A surface that mixes charged side chains with exposed prolines and the hydrophobic residues of a strand poses an awkward chemical problem: a binder has to cover the nonpolar parts without stripping water from charges it cannot pair. That was the situation at this site on a DUF2290 domain-containing protein from Burkholderiaceae.

The target sequence: MASKVRRITEDYKLFVDALTEKELLIDSNPLAQYQVEGCDRISWSRAGNLAYLFTDYSSIEQYVQVLNNRDFNFCFIDGGLAQIDYTIKGDEVIKHRLCYIPCPFSYSPADWPDIPLSDIPSMMGPEDFLRNAKLASPIRFDFDSKFQDERHAYSHVTLNKQTCRIPAYGPVSLGHFFRFVIRYFYEETVEMGEWLTDVRPRLYSRTLEHPSPHEIHIDSAVGFE

The starting design, a helical minibinder of 86 residues: MSEEEYEKLFERFAKELKPEVRAKLRKLGVEPTEEEKRRFYEIAQETVEDWKRVLSEEDLFDAMKARLMIYVGKVKRASKRRKAAQ

Folding the sequences together gives this model.
């Protein structure tokens, strides 16, 4: 039994329970867990159509496509989306993609009763678009133990453009990802301070062997204090 | 999904999830409309129909719980809107 698979799925359940208790979610899909090619996969869909993942600059049209295809694990009360994808082989995380996709326009369910989120952009006139559209970039925490690039670590954060990759010290646990999203995007909305102190993220091993003194690096909380 | 598995799942819904939803609404001071009450059952059915081919019975139960609690939030917001309009 792959204990990391069990730990990730258990942490996911705890986080969804906490998010619904705090009324942070307006939609969710069940976690998909399955095996492919000798690996355990944890994702939002068993179909596994990764061609629809955000990999570049996000537009309102791409955001709407993600919503209509249900290519997300859950949707926050402001329209932000989470995409969670882990690949585990022999009880090791060998790949992940953890993406937070901010809503590209101002949204609250109170302002749009009974209107599907995906329909709202087509209902905006030019003045509404100017007032409500946001400059938003997906934030993606990538890890691939088999990916090698002359200048890039196995672990990185990708912002805006696929080639904008900020090296990170190691893979990101689900708890660290959720803590990041809640702390920086939702803490003021629901006062999650007590919840944040009770979240105990899993620690993974560092994979960045030679950090460069000339580069910016993301410390992904691999574990030496 | 067999008819027996379906009946067992909805027996669990009635015994465990429905009271949990009712308790949550009571704690929030929210009285759902008759339409909203029917919607809780419909959400449970829709969750099963959407995922019965790919999820285990336990994972279906967890999916039901998540979607029901999300709907509690929607009922709460609708209740506040109705009170403000009075």
């Amino acid at each position: 039994m792959a204990s990391k698979v069990r730990r990730i799925t258990e942490d996911y359940k705890l986080f969804v329970d906490a998010l619904t208790e705090k009324e942070l979610l307006i939609d969710s899909n069940p976690l998909a867990q399955y095996q492919v090619e000798g690996c355990d996969r944890i994702s939002w869909s068993r179909a596994g159509n990764l061609a629809y993942l955000f990999t570049d600059y996000s537009s309102i049209e791409q955001y709407v496509q993600v919503l209509n295809n249900r290519d997300f694990n859950f949707c926050f009360i402001d329209g932000g989306l989470a995409q969670i994808d882990y690949t585990i082989k022999g009880d090791e995380v060998i790949k992940h993609r953890l993406c937070y996709i901010p809503c590209p326009f101002s949204y609250s369910p109170a302002d749009w009763p009974d209107i599907p989120l995906s329909d709202i952009p087509s209902m905006m006139g030019p003045e509404d678009f100017l007032r409500n559209a946001k400059l938003a970039s997906p934030i993606r925490f990538d890890f691939d133990s088999k990916f090698q690039d002359e200048r890039h670590a196995y672990s990185h954060v990708t912002l805006n453009k696929q080639t904008c990759r900020i090296p990170a010290y190691g893979p990101v646990s689900l708890g660290h990802f959720f803590r990041f999203v809640i702390r920086y995007f939702y803490e003021e909305t629901v006062e999650m301070g007590e919840w944040l102190t009770d979240v105990r993220p899993r620690l993974y091993s560092r994979t960045l062997e030679h950090p460069s003194p000339h580069e910016i690096h993301i410390d992904s909380a691999v574990g030496f204090e | 999904m067999s008819e027996e598995e379906y009946e067992k799942l909805f027996e669990r819904f009635a015994k465990e999830l429905k009271p949990e939803v009712r308790a949550k609404l009571r704690k929030l001071g929210v009285e759902p409309t008759e339409e909203e009450k029917r919607r809780f059952y419909e959400i449970a059915q829709e969750t099963v129909e959407d995922w019965k081919r790919v999820l285990s019975e336990e994972d279906l139960f967890d999916a039901m719980k998540a979607r029901l609690m999300i709907y509690v939030g929607k009922v709460k917001r609708a209740s506040k809107r109705r009170k403000a309009a009075q």

Nothing was measured in a lab; all structures were predicted, and every outcome was called by computation.

At the start, the binder's helix 3 lay across the target, reaching from target K13 and P30, over the stretch from L25 to S28, to P109, P113 and D114. Helix 2 and the following loop also met target P30, and binder K24 in helix 1 paired with target E21. Each mutant was made from the best design so far, the incumbent, and compared with it.

The first mutant carried R77->L in helix 3, where the arginine had rested against target P109. The prediction was a large regression from the incumbent, with no reliable bound arrangement. Leucine keeps some hydrocarbon but gives up reach and charge, so either may have mattered.

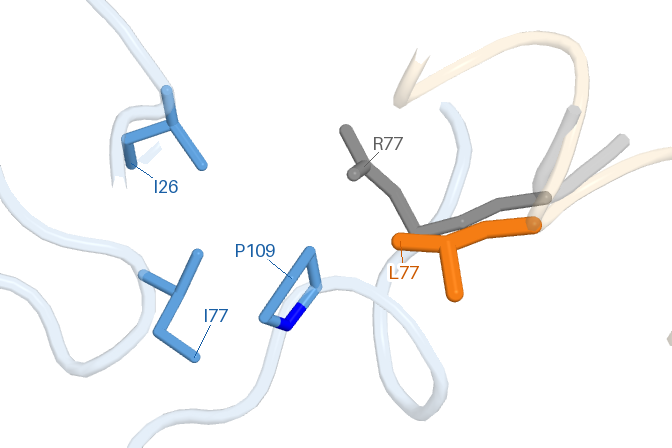
R77->L near target I26, I77 and P109, with the old side chain gray, the new one orange and target residues blue. In every panel, a dashed line is a polar contact in that particular model; the text goes by what most predictions agree on, which may be fewer bonds.

W51->M replaced the helix 2 tryptophan that lay against target N29 and P30. The model suggested that this severely hindered recognition, and it could not place the binder with confidence. Aromatic faces stack well on proline rings, and a flexible methionine was probably a poor substitute for that flat surface.

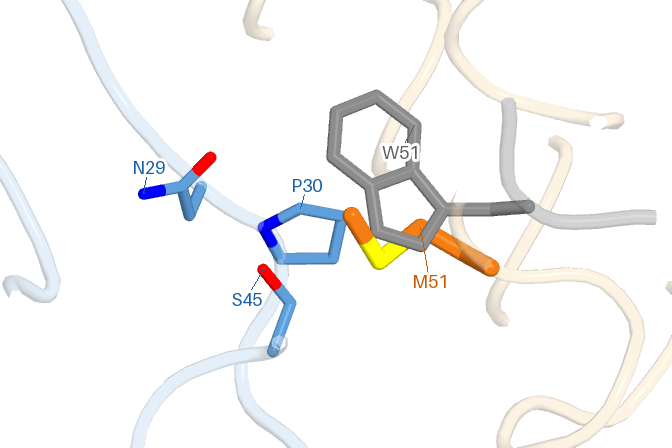
W51->M beside target N29, P30 and S45.

I70->L + R81->T changed helix 3 in two places. Binder I70 had sat among target T20, L25, I26 and D27, while R81 had hydrogen-bonded to the backbone of target A110 and leaned on P113. The predicted affinity trailed that of the incumbent. Leucine kept the same neighbors and added target S28, but threonine made no lasting contact, and binder D62 and M69 lost their packing against target K13 and T20, respectively. A change of shape at position 70 may have unsettled the helix, though the two substitutions were not separated here.

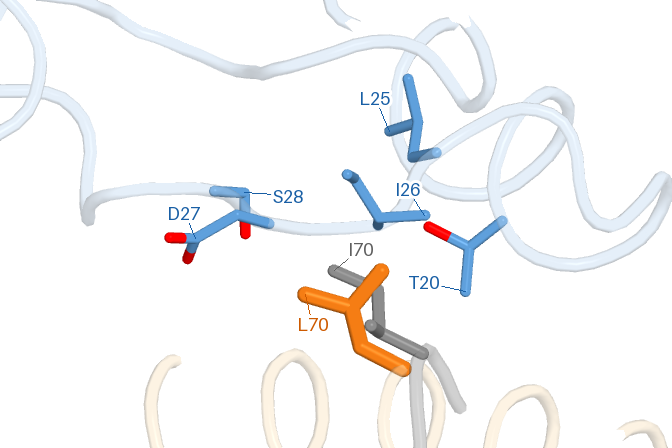
I70->L among target T20, L25, I26, D27 and S28.

W51->F + R81->M put a smaller ring in place of the tryptophan on target N29 and P30, and removed the arginine at target A110 and P113. This was likely a setback. Phenylalanine held only P30, and methionine kept P113 without the backbone hydrogen bond. Binder R67 gained a hydrogen bond to target N29, but M69 and I70 both came away from target T20. That a pose survived with phenylalanine at 51, unlike methionine, fitted a preference for a ring there, although either substitution could have caused the loss.

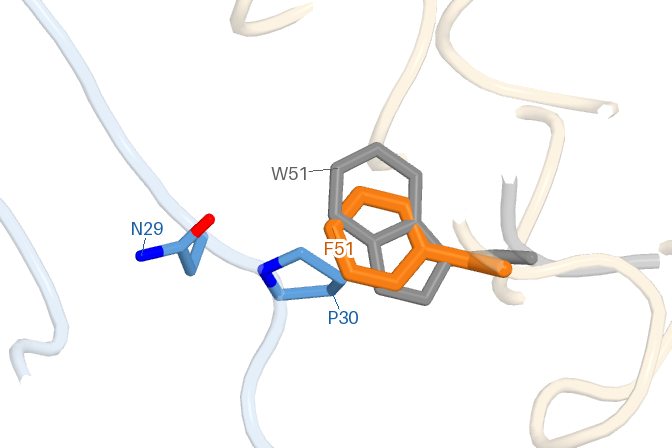
W51->F beside target N29 and P30.

I70->M altered only the isoleucine lying on target T20, L25, I26 and D27. It was computed to be a step back from the incumbent. Methionine reached target S28 but let go of T20, as did binder M69, and binder R67 lost its hydrogen bond to the S28 backbone. The compact, beta-branched isoleucine probably fitted between the target's helix and strand better than either methionine or leucine.

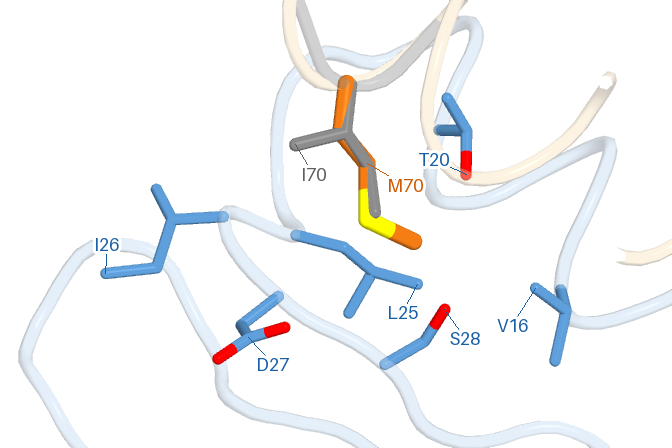
I70->M with target V16, T20, L25, I26, D27 and S28.

K24->R + I70->F exchanged the helix 1 lysine that paired with target E21 and put a ring in place of the same central isoleucine. In the model, recognition suffered badly, and no dependable pose emerged. Since arginine preserves the charge, crowding by phenylalanine was the more natural suspect, but neither substitution was tested alone.

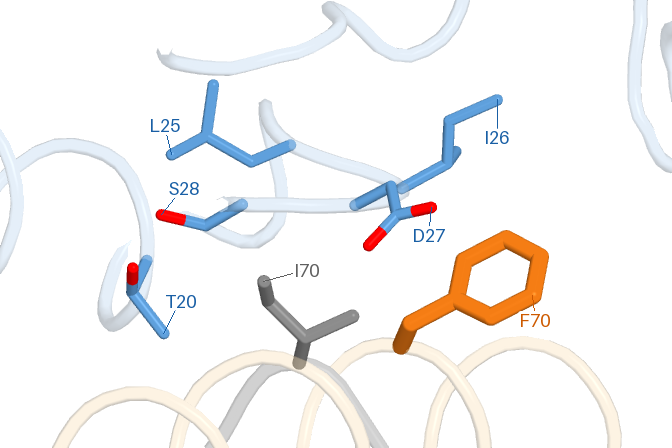
I70->F with target T20, L25, I26, D27 and S28.

K65->Y replaced a helix 3 lysine that only grazed target D17. The expected affinity exceeded that of the incumbent, and this mutant took its place. Tyrosine was no more engaged with D17, and the differences appeared elsewhere. In helix 2, binder D50 gained a backbone hydrogen bond to target R46, and W51 spread onto target A32 and R46. Meanwhile binder M69, K76 and R77 lost their packing on target T20, E23 and P109, respectively. The binder may have settled toward helix 2, but the local contacts did not explain why.

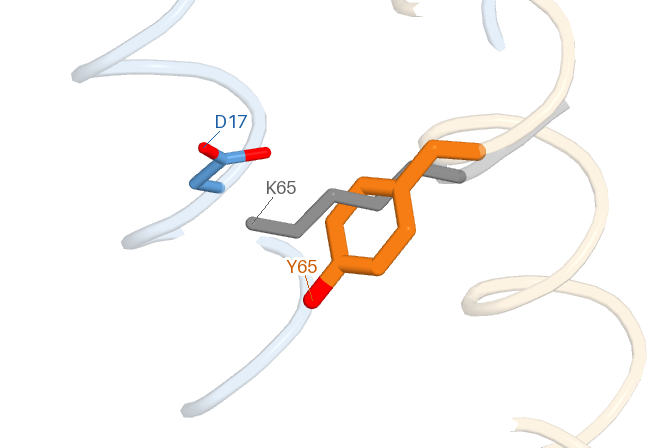
K65->Y near target D17.

With Y65 carried forward, the next mutant was D50->W + M69->T. Binder D50 had held target R46 through both a salt bridge and a backbone hydrogen bond, whereas M69 in helix 3 scarcely reached target T20. The pair was likely a major setback, leaving the binder's position uncertain. Trading an arginine's acidic partner for a bulky neutral ring was a plausible cause, though threonine, a weaker helix former than methionine, may have contributed.

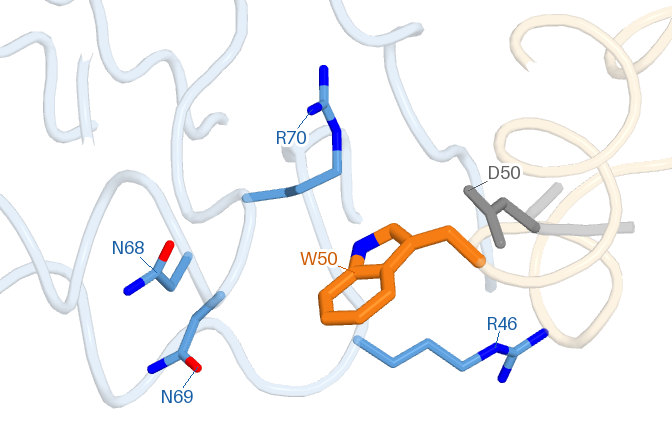
D50->W near target R46, N68, N69 and R70.

G73->F added a side chain at a helix 3 glycine that had made no persistent contact. The prediction was an improvement, and the design bearing Y65 and F73 became the incumbent. The ring lay against target T20, E21 and E23. Glutamates have methylene groups behind their charged tips, and these, with the threonine methyl, can offer a ring useful nonpolar surface. Replacing glycine may also have steadied the helix.

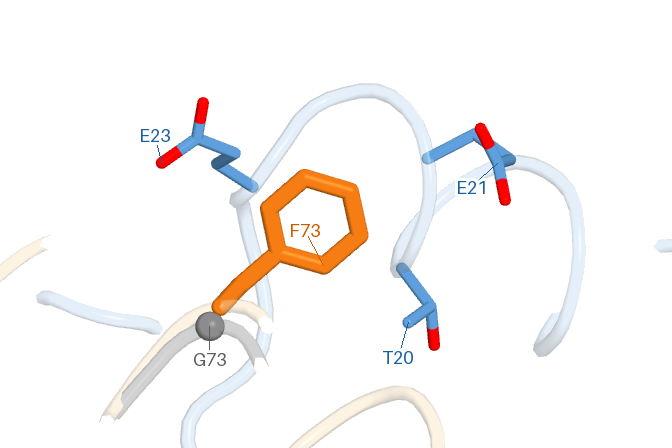
G73->F with target T20, E21 and E23.

A63->S added a hydroxyl to the helix 3 alanine that sat on target P30. The model indicated sharply poorer recognition. Serine still touched P30, but binder D59 and D62 both lost their salt bridges to target K13. A hydroxyl pressed against a proline ring would have little to bond with, and that mismatch may have disturbed this end of the helix.

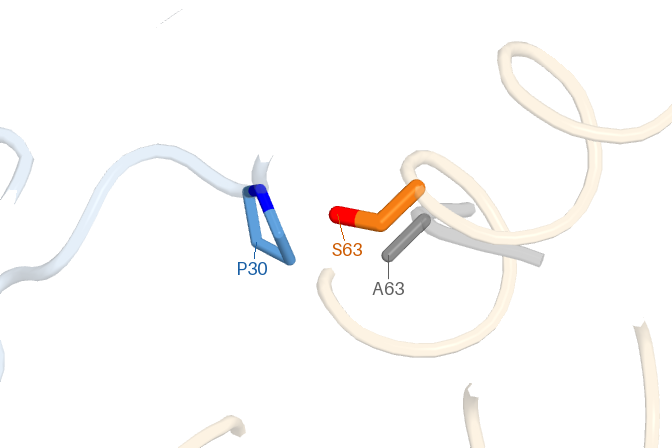
A63->S beside target P30.

A66->P changed a helix 3 alanine that just brushed target S28. Its computed affinity fell short of the incumbent's. There were new contacts nonetheless: proline met target V16 and T20, binder Y65 engaged target D17 and E21, and binder R67 hydrogen-bonded to the S28 backbone. Against these, binder D59 lost target K13, and F73 lost T20. Proline lacks the amide hydrogen a helix relies on, and distortion probably cost more than the added contacts returned.

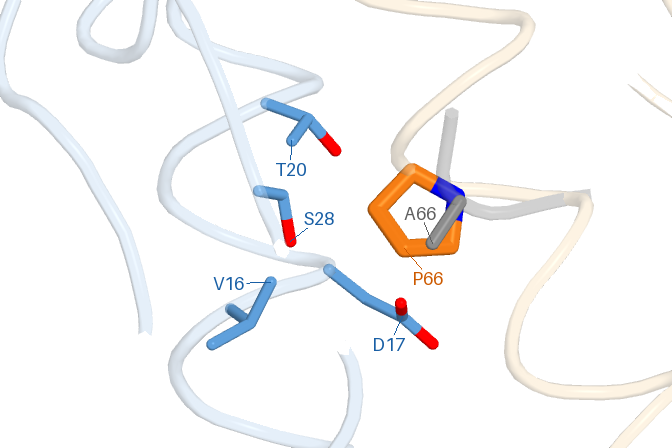
A66->P with target V16, D17, T20 and S28.

A63->L enlarged the alanine on target P30 while keeping it nonpolar. This was likely a severe setback, and the model found no convincing way to dock it. Taken with the serine result, it suggested a tight spot suited to a side chain that is both small and nonpolar.

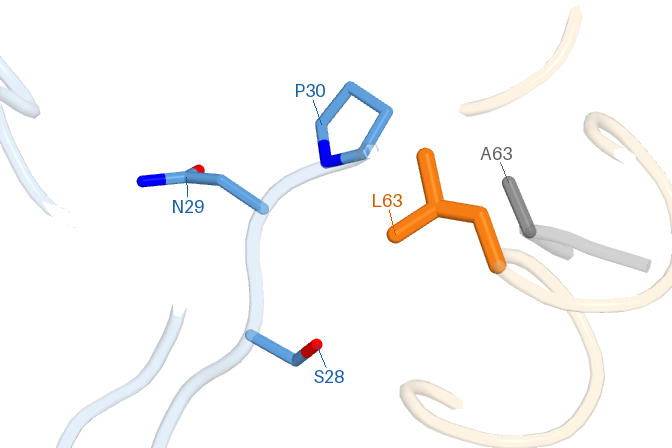
A63->L near target S28, N29 and P30.

L55->F changed the leucine in the loop between helices 2 and 3, another neighbor of target P30. The model ranked it as a regression from the incumbent. The binder shifted, phenylalanine found no stable partner, and W51 came off target N29, P30 and A32, although binder R67 gained a hydrogen bond to the backbone of target S28. The larger ring apparently could not share the space around P30 with the tryptophan.

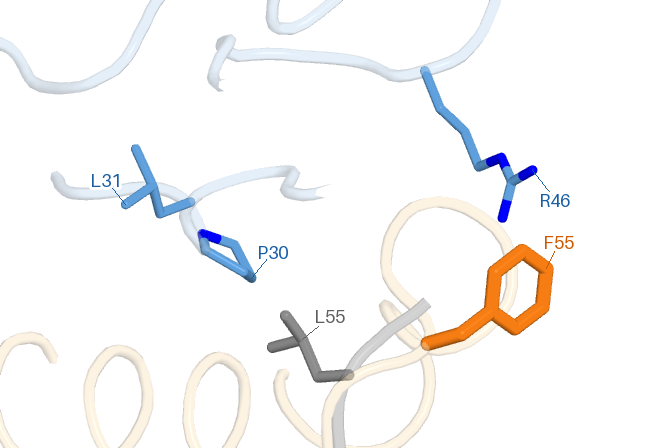
L55->F with target P30, L31 and R46.

Y65->R + K74->A altered two helix 3 residues. The tyrosine only skimmed target D17, and the lysine, paired with target D114 at the start, no longer had a regular partner. The model suggested enhanced recognition, so the incumbent now carried R65, F73 and A74. Neither new side chain held on to the target, but binder R67 gained a salt bridge to target D27. Redistributing positive charge, or alanine's liking for helices, may have helped; the credit could not be assigned to either substitution.

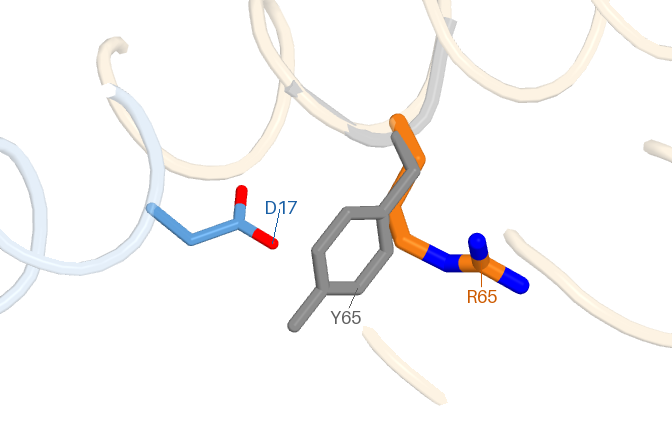
Y65->R near target D17.

R81->T, now alone, removed the helix 3 arginine that touched target P113 and paired with D114. The predicted affinity about equalled that of the incumbent, which was retained. Threonine kept neither contact, suggesting that this peripheral salt bridge was worth little, as is common for pairs exposed to water. It also pointed toward I70->L as the trouble in the earlier double mutant, though the background had since changed.

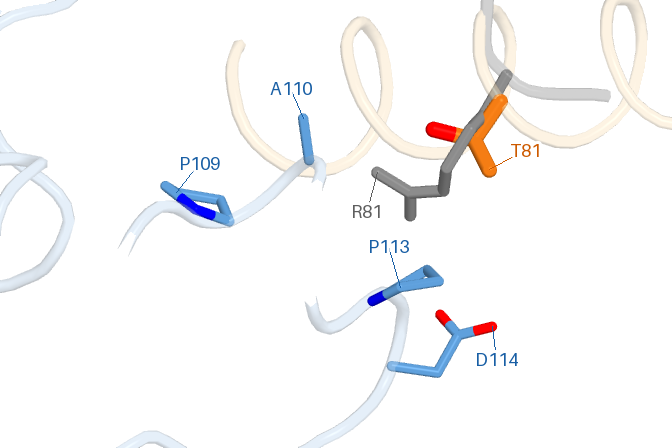
R81->T with target P109, A110, P113 and D114.

D62->A + R77->I removed two charges from helix 3. Binder D62 had both packed and paired with target K13, and binder R77 by now rested on the target's own I77. This was likely a large setback, with no trustworthy pose. Either loss could have been responsible, since earlier mutants that disturbed the K13 pairing or replaced R77 had also fared poorly.

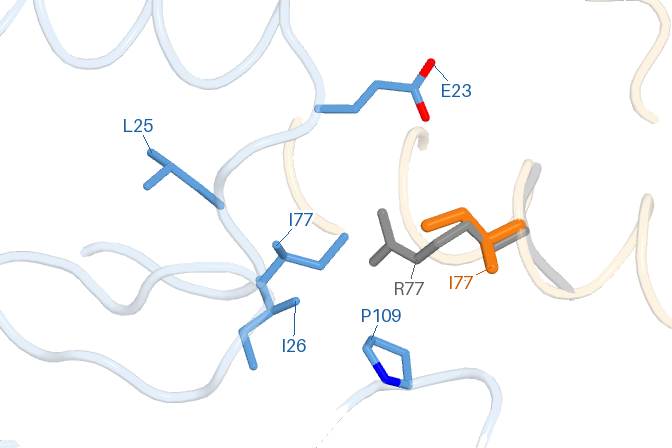
Binder R77->I, laid onto the earlier design's pose, with target E23, L25, I26, I77 and P109.

R77->Y offered a large aromatic side chain in place of that same arginine against target I77. The computed result was a steep regression, and the binder again could not be placed reliably. Bulk alone therefore seemed insufficient. Arginine's long, flexible stem and positive tip may suit a nonpolar patch bordered by target E23, although no salt bridge from R77 was seen.

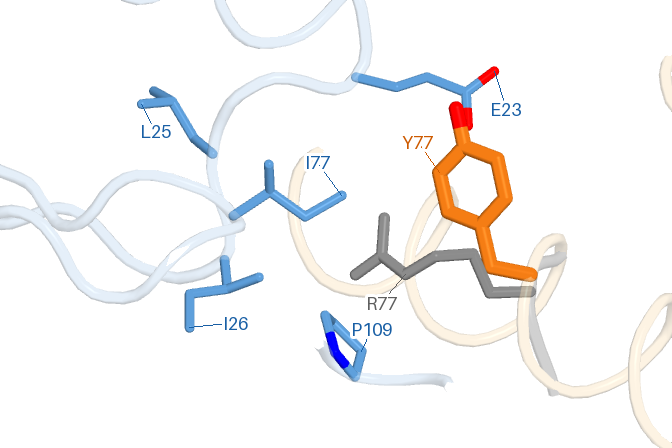
Binder R77->Y, laid onto the earlier design's pose, with target E23, L25, I26, I77 and P109.

L55->F was then made in the background containing R65 and A74, where the loop leucine still lay on target P30. The model suggested that it greatly hindered recognition. The binder moved, bringing phenylalanine onto target R46 and letting binder R53 hydrogen-bond to the backbone of target R46, N69 and R70. As before, W51 left target N29, P30 and A32, and the new bonds apparently could not make up for that.

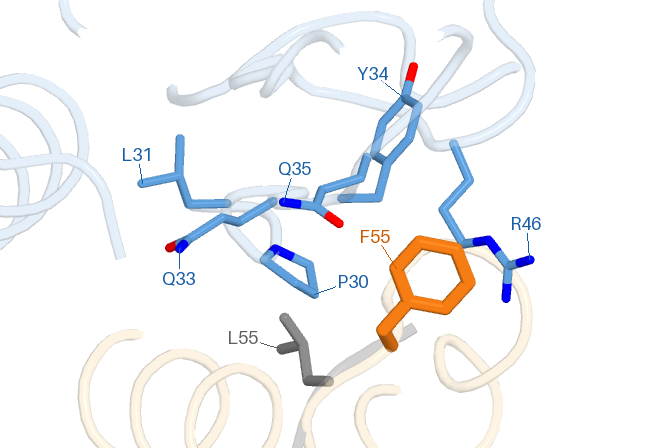
L55->F with target P30, L31, Q33, Y34, Q35 and R46.

The best design overall was thus K65->R + G73->F + K74->A relative to the start. It was predicted to be far better than the starting binder, with a confidently modelled interface.

Its sequence: MSEEEYEKLFERFAKELKPEVRAKLRKLGVEPTEEEKRRFYEIAQETVEDWKRVLSEEDLFDAMRARLMIYVFAVKRASKRRKAAQ

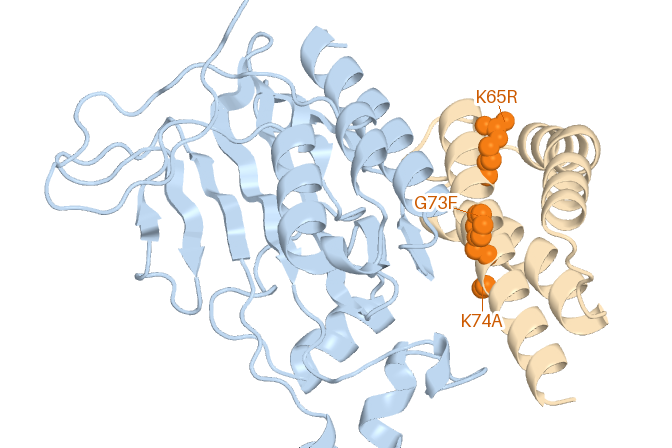
The whole final complex, with the target pale blue, the binder pale orange and the side chains that differ from the start as orange spheres.

The predictions favored a binder that enclosed target P30 with a broad aromatic ring at W51, a leucine at 55 and a small, nonpolar alanine at 63. Further along helix 3, they favored isoleucine at 70 against target T20 and L25 through S28, phenylalanine at 73 over target T20, E21 and E23, and arginine at 77. Complementary charges surrounded this packing: binder D50 with target R46 and R70, D59 and D62 with target K13, R67 with target D27, K24 with target E21, and K76 with target E23, although none of these pairs was tested in isolation.

Room for change lay at binder positions 65 and 74, which had little contact when they were altered, and at the peripheral 81. The predictions argued against a hydroxyl or extra bulk at 63, methionine at 51, phenylalanine at 55, reshaping the side chain at 70, proline within helix 3, and neutral hydrophobic replacements for R77. Added contacts were not favored when they came at the price of the packing around target P30 or the pairing with target K13.